The target was a Mut7-C RNAse domain-containing protein from Flavobacteriaceae, possibly one domain of it: MASATLNRRLRKFSESLFSKYKRSNKLPSTIIGVEHHEIQAVDHSGKYPKDLCTKLETELLKIAPLGEKGIDNYVGCCCEVRASNQLILLRLSIPISDLKFTRAIRPRTGQTIKRCQNCKQVFG

The starting design was an 81-residue minibinder: VFFFINNKIKFLEKIMDQLKKQIRQLKIQIRTYKSYIKDLKNDDADPDDRKYLKLLIKLLKESKKEFKEVKKAYKKVKKKL

Modelled complex:
Amino acid sequence: MASATLNRRLRKFSESLFSKYKRSNKLPSTIIGVEHHEIQAVDHSGKYPKDLCTKLETELLKIAPLGEKGIDNYVGCCCEVRASNQLILLRLSIPISDLKFTRAIRPRTGQTIKRCQNCKQVFG
Amino acid sequence: VFFFINNKIKFLEKIMDQLKKQIRQLKIQIRTYKSYIKDLKNDDADPDDRKYLKLLIKLLKESKKEFKEVKKAYKKVKKKL
Repeated sequence: MASATLNRRLRKFSESLFSKYKRSNKLPSTIIGVEHHEIQAVDHSGKYPKDLCTKLETELLKIAPLGEKGIDNYVGCCCEVRASNQLILLRLSIPISDLKFTRAIRPRTGQTIKRCQNCKQVFG
Repeated sequence: VFFFINNKIKFLEKIMDQLKKQIRQLKIQIRTYKSYIKDLKNDDADPDDRKYLKLLIKLLKESKKEFKEVKKAYKKVKKKL
């Protein structure tokens, strides 16, 4: 279960996205938080990371090449991958299996978004 | 004689490749810490954010120290080639 501080950070991140995009149709569709012990990261869905850590790249390439359509979405573009990449870049030793996620939510409504099949394969 | 020298050069090249990868990863890590620190300083005075900011500053200092050490090791190996 994700910490209260991570959920608070995710809510603040949602607010900053509204400020940045001013409620336009360019608002990212999903956001998520991830943590391992004291290290936390938040991110939104979007383009796959330019600086992708080796751990995640290895797992994602088992599905399809980066940016290409995998099982049900484009590989590497989900908020889970983007947030986890930031977290692992902060501490390269973190195992993927030890990651704790918040619910993936729509920034505007707080609605929970189902994890895609690509991310179920990588993260469970 | 040339066989032994060639094997040493290949070994040193492998070490240099590993050190180059470490330098790249540490550059990315340092850049990531700096980005998060900047964002936290600009947001507000949330007590939890201030504690996390202190942690990130500590981790950034540790990464910068490691970066200097790895660069020094790289230069040392490069001189042997």

The site on the target included the helical residues T5, R8, R9, K12, T54, Q86, L89 and L90, a strand carrying I39 and Q40, and the loop residues E38, D51, L52, R91 and L92. The binder, two helices joined by a loop, began with no reliable docking position. All structures and binding effects here were computed, and none was tested experimentally.

The first mutant, R31A/Y52M/L59E, changed one position in helix 1 and two in helix 2, none with assignable contacts. It was flagged as probably looser than the starting design. It too lacked a settled pose, leaving no structural explanation.

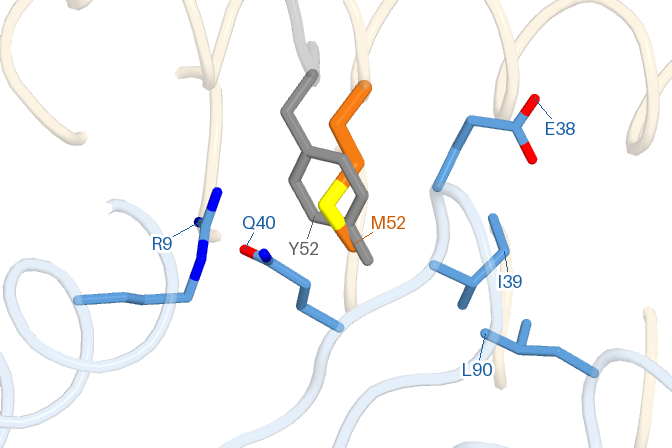
Y52M near target R9, E38, I39, Q40 and L90, with the old side chain gray, the new one orange and target residues blue. Each close-up shows one of several predicted models, with close polar atoms joined by dashes; the text goes by what most predictions agree on, which may be fewer bonds.

R24Q/D48N/Y52T removed a charge from each helix and an aromatic ring from helix 2, again without known partners. Predicted association was disfavored relative to the starting design, and the docking remained uncertain.

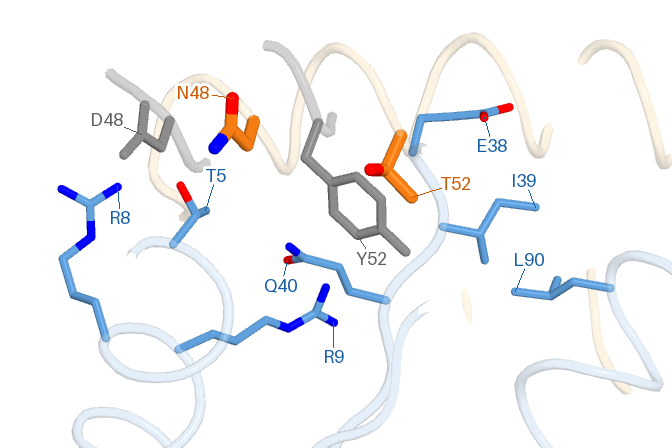
Y52T and D48N near target T5, R8, R9, I39, Q40 and L90.

I28N/D49N placed an asparagine in each helix of the still undocked binder. Modeled binding seemed weaker than at the start, with no dependable interface to show why.

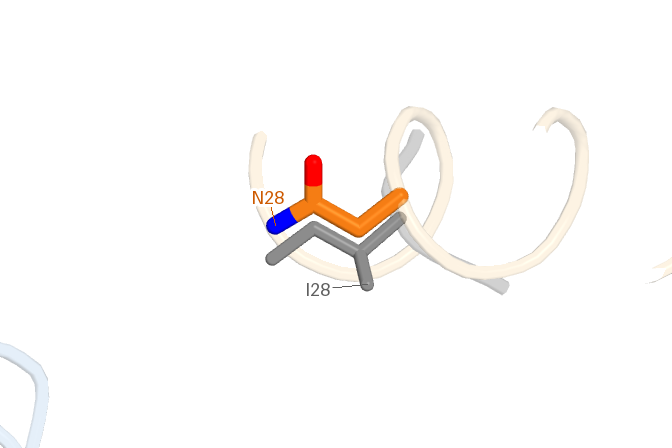
I28N, with the old binder laid onto the new pose and no target residue close enough to draw.

Q25D/D49N paired the same helix 2 replacement with an acid in helix 1, where Q25 had no defined contacts. This likely made a far tighter binder, and it became the working design. A clear pose emerged: D25 hydrogen-bonded to target T54 and packed against L92, while N49 hydrogen-bonded to target R9. These polar anchors may have fixed both helices in place, though neither replacement was tested alone.

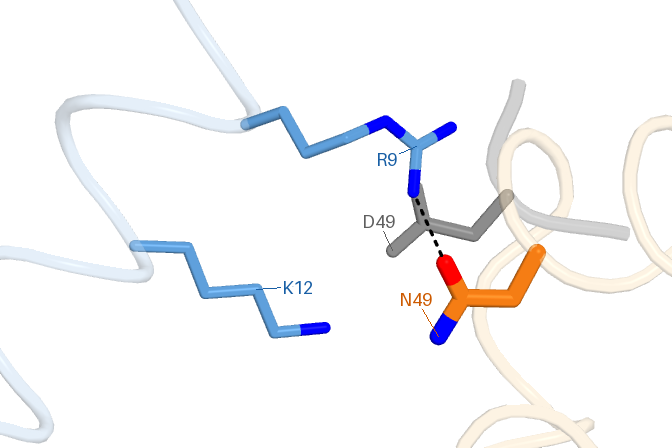
D49N beside target R9 and K12.

R31T/D46W replaced R31 in helix 1, salt-bridged to target D51, and D46 in the loop, salt-bridged to target K12. According to the model, binding fell sharply. The pose became unreliable, plausibly because neither threonine nor tryptophan could supply the missing charge.

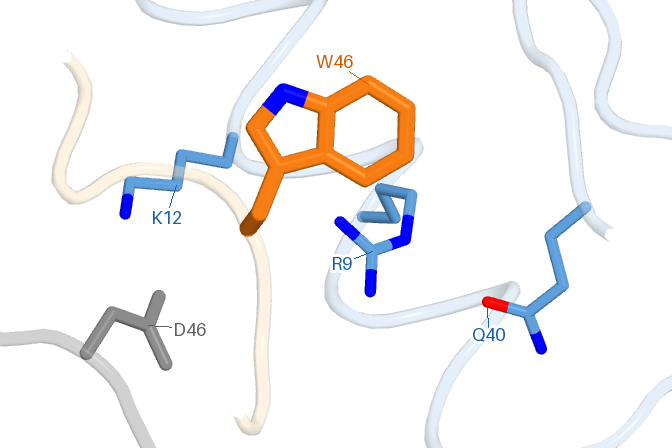
D46W near target R9, K12 and Q40, with the variant laid onto the earlier design's pose.

R31F/Y33F/L56E changed the partner of target D51 and two neighbors of target L90: Y33 packed on that leucine and hydrogen-bonded to its backbone, and L56 grazed it. The mutant was predicted to bind far worse than the working design, and had no settled pose. Losing the salt bridge or putting an acid beside a leucine could each have contributed.

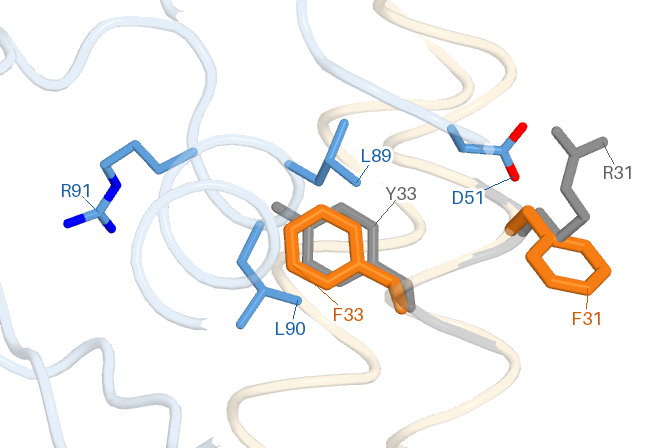
R31F and Y33F near target D51, L89, L90 and R91, with the variant laid onto the earlier design's pose.

L56F enlarged the helix 2 residue at the edge of target L90. It was flagged as probably much looser. The ring still only brushed L90, and the binder shifted, gaining contacts with target T54 and E57. Meanwhile Q29 lost its hydrogen bond to the target L90 backbone, T32 its packing on L90, and D43 its salt bridge to target K12. The extra bulk apparently displaced the binder without improving the fit.

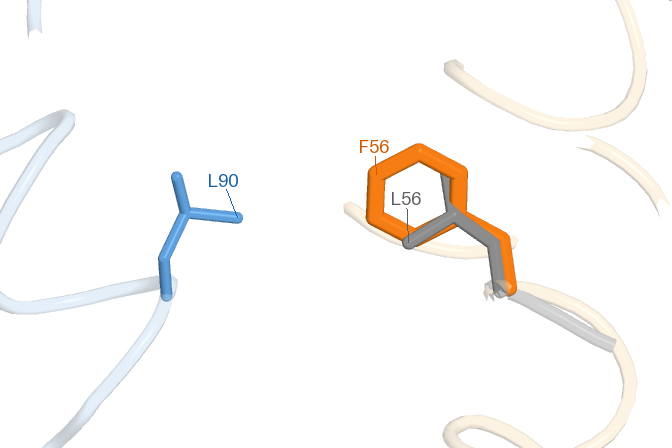
L56F beside target L90, with the old binder laid onto the new pose.

L59E introduced an acid where leucine lightly touched target I39 and R91. Predicted association was strongly disfavored relative to the working design. E59 only skimmed R91, formed no salt bridge and no longer reached I39. D25 engaged target T54 more closely, but the same Q29, T32 and D43 contacts disappeared. In this setting the charge seemed to go uncompensated.

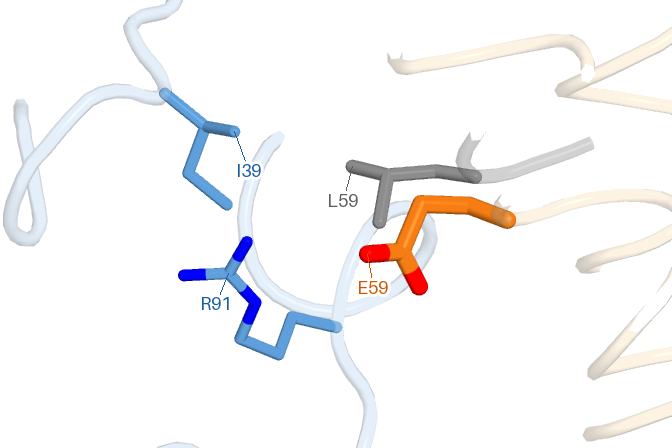
L59E beside target I39 and R91.

L40K/N49S altered two neighbors of target R9: L40 in helix 1 grazed it, and N49 hydrogen-bonded to it. Modeled binding seemed much weaker. Neither new residue kept a steady contact, and the Q29, T32 and D43 interactions were lost again. Serine may have been too short to reach R9, and lysine may have been repelled by it.

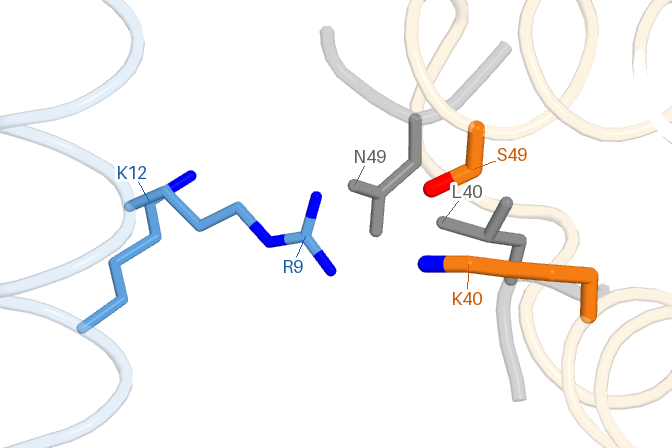
N49S and L40K near target R9 and K12.

I28K/T32K/Y52M replaced I28, packed on target D51 and L89; T32, packed on target L89 and L90; and Y52, which lay against target I39 and Q40 and hydrogen-bonded to the Q40 backbone. The combination likely made a tighter binder and became the working design. In a shifted pose, K28 packed on target D51 and L52 and hydrogen-bonded to the L52 backbone. K32 lay across target Q86, L89 and L90, hydrogen-bonding to Q86. M52 had no steady contact, and the loop's salt bridges to target K12 dropped out. Lysine plausibly suited this surface by offering a long nonpolar stem and a donor at its tip, although no replacement could be credited alone.

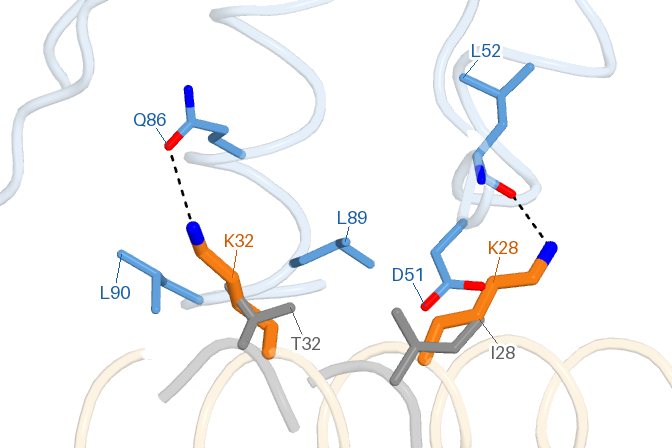
T32K and I28K against target D51, L52, Q86, L89 and L90.

K21T/Q29K changed two helix 1 residues: K21 packed on target T54, while Q29 packed on target L92 and hydrogen-bonded to the L89 backbone. According to the model, binding decreased greatly. No reliable pose survived, perhaps because lysine fitted poorly where the glutamine amide had met the backbone, or because threonine lacked reach.

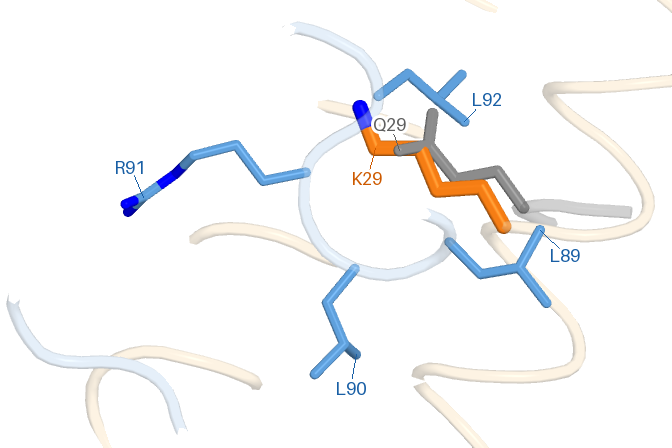
Q29K beside target L89, L90, R91 and L92.

D25I/L26F/R31N replaced the hydrogen-bonding partner of target T54, a leucine grazing target L92, and the arginine paired with target D51. The mutant was predicted to bind far worse, and its docking became uncertain. Isoleucine could not accept hydrogen bonds and asparagine carried no charge, so the loss of polar anchors was a likely cause.

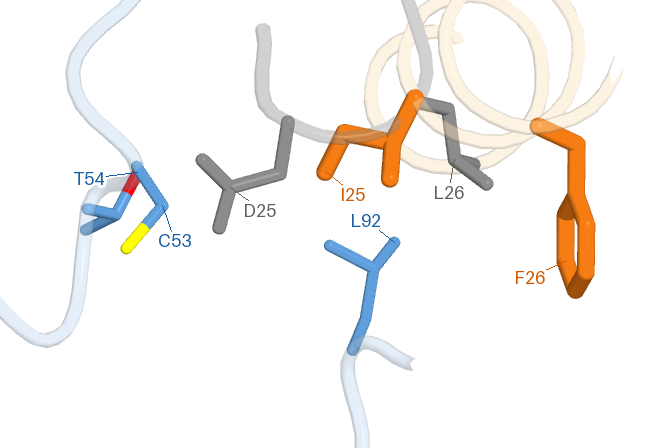
D25I and L26F near target C53, T54 and L92.

I9S/R31K/Y36H changed I9, which had no steady target contact, R31 at target D51, and Y36, packed on target L90. It was flagged as probably far looser. S9 stayed off the interface, K31 failed to hold D51 despite its charge, and H36 only brushed L90. Arginine's reach and tyrosine's larger ring may both have mattered.

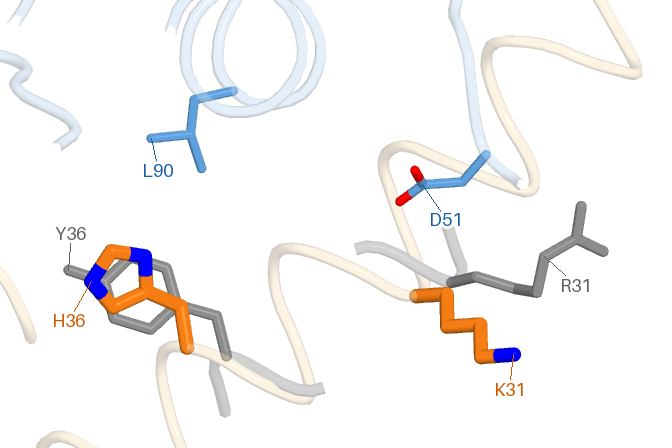
Y36H and R31K near target D51 and L90.

Y33L replaced the helix 1 tyrosine that packed on target L90 and hydrogen-bonded to its backbone. Predicted association was favored, and this became the working design. L33 kept the packing without the hydrogen bond. Q29 moved its own hydrogen bond from the target L89 backbone to that of L90, and both K28 and Q29 gained packing on L89, while some packing on target T54 and L52 was lost. The smaller side chain probably let helix 1 settle against the leucines.

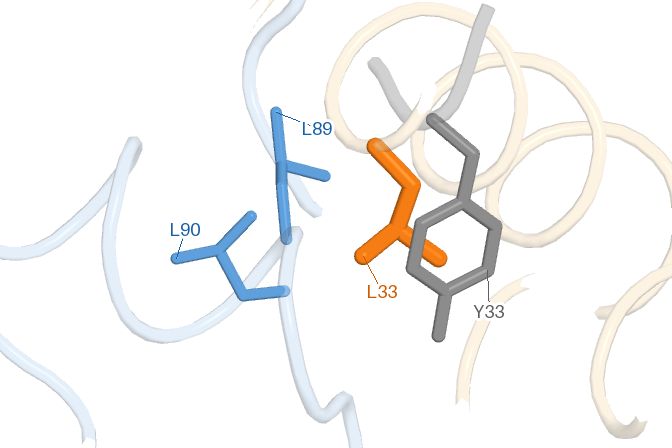
Y33L beside target L89 and L90.

L59E was then tried in this background, where L59 packed on target R91. Modeled binding seemed about level with the working design, which was kept. This time E59 packed on R91 and formed a salt bridge with it, while binder L55 lost its packing on target I39. The ion pair perhaps offset the cost of the acid, as it had not in the earlier pose.

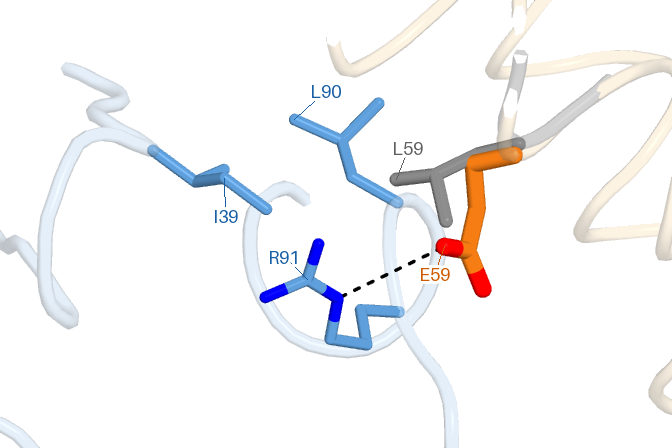
L59E near target I39, L90 and R91.

L26W/K32I replaced L26, packed on target L92, and K32, which hydrogen-bonded to target Q86 and lay across L89 and L90. This likely made a much looser binder. W26 still packed on L92, but I32 reached only Q86 and L89 and made no hydrogen bond. D48 gained a backbone hydrogen bond to target R9, while L59 left target R91. Losing lysine's length and polar tip was a plausible cause, though the bulky tryptophan could have shared the blame.

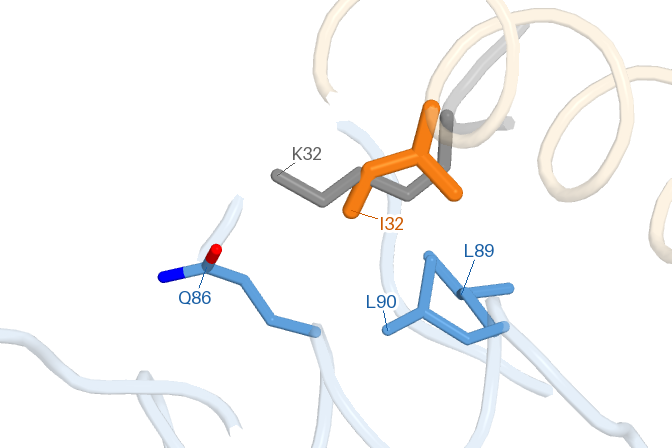
K32I against target Q86, L89 and L90.

The best design overall carried Q25D/I28K/T32K/Y33L/D49N/Y52M, had a confidently modeled interface, and was predicted to bind far better than the start: VFFFINNKIKFLEKIMDQLKKQIRDLKKQIRKLKSYIKDLKNDDADPDNRKMLKLLIKLLKESKKEFKEVKKAYKKVKKKL

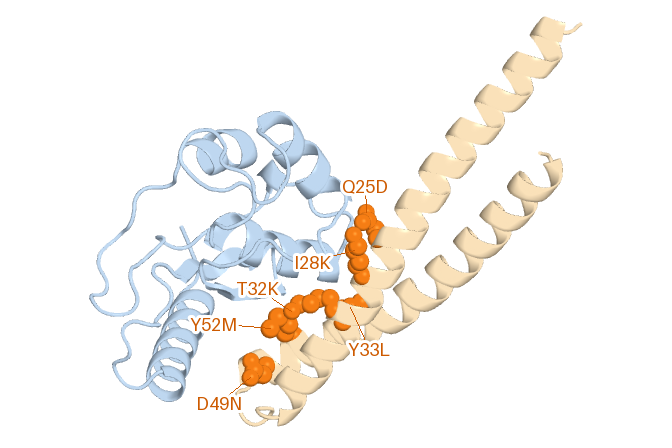
The final complex, with the target pale blue, the binder pale orange and side chains that differ from the start as orange spheres.

The predictions favored a binder that covered the target's L89, L90 and L92 with moderately sized nonpolar groups and surrounded them with polar anchors. Binder L26, L33, Y36 and L56 supplied that cover, and leucine outperformed tyrosine at 33 and phenylalanine at 56. Along helix 1, the favored anchors were aspartate at 25 for target T54, glutamine at 29 for the L90 backbone, arginine at 31 for D51, and lysines at 28 and 32 for the L52 backbone and Q86.

In the final model, the target's basic helix was met by acidic or neutral polar side chains: binder D43 and D46 paired with K12, D48 with R8, and N49 with R9. Binder M52, L55 and L59 added packing on target E38, I39, Q40 and R91. The predictions argued against extra bulk at 56 and against an acid at 59, which at best broke even. They also disfavored every mutant that replaced D25, Q29, R31, K32 or N49, although each of those carried other replacements too.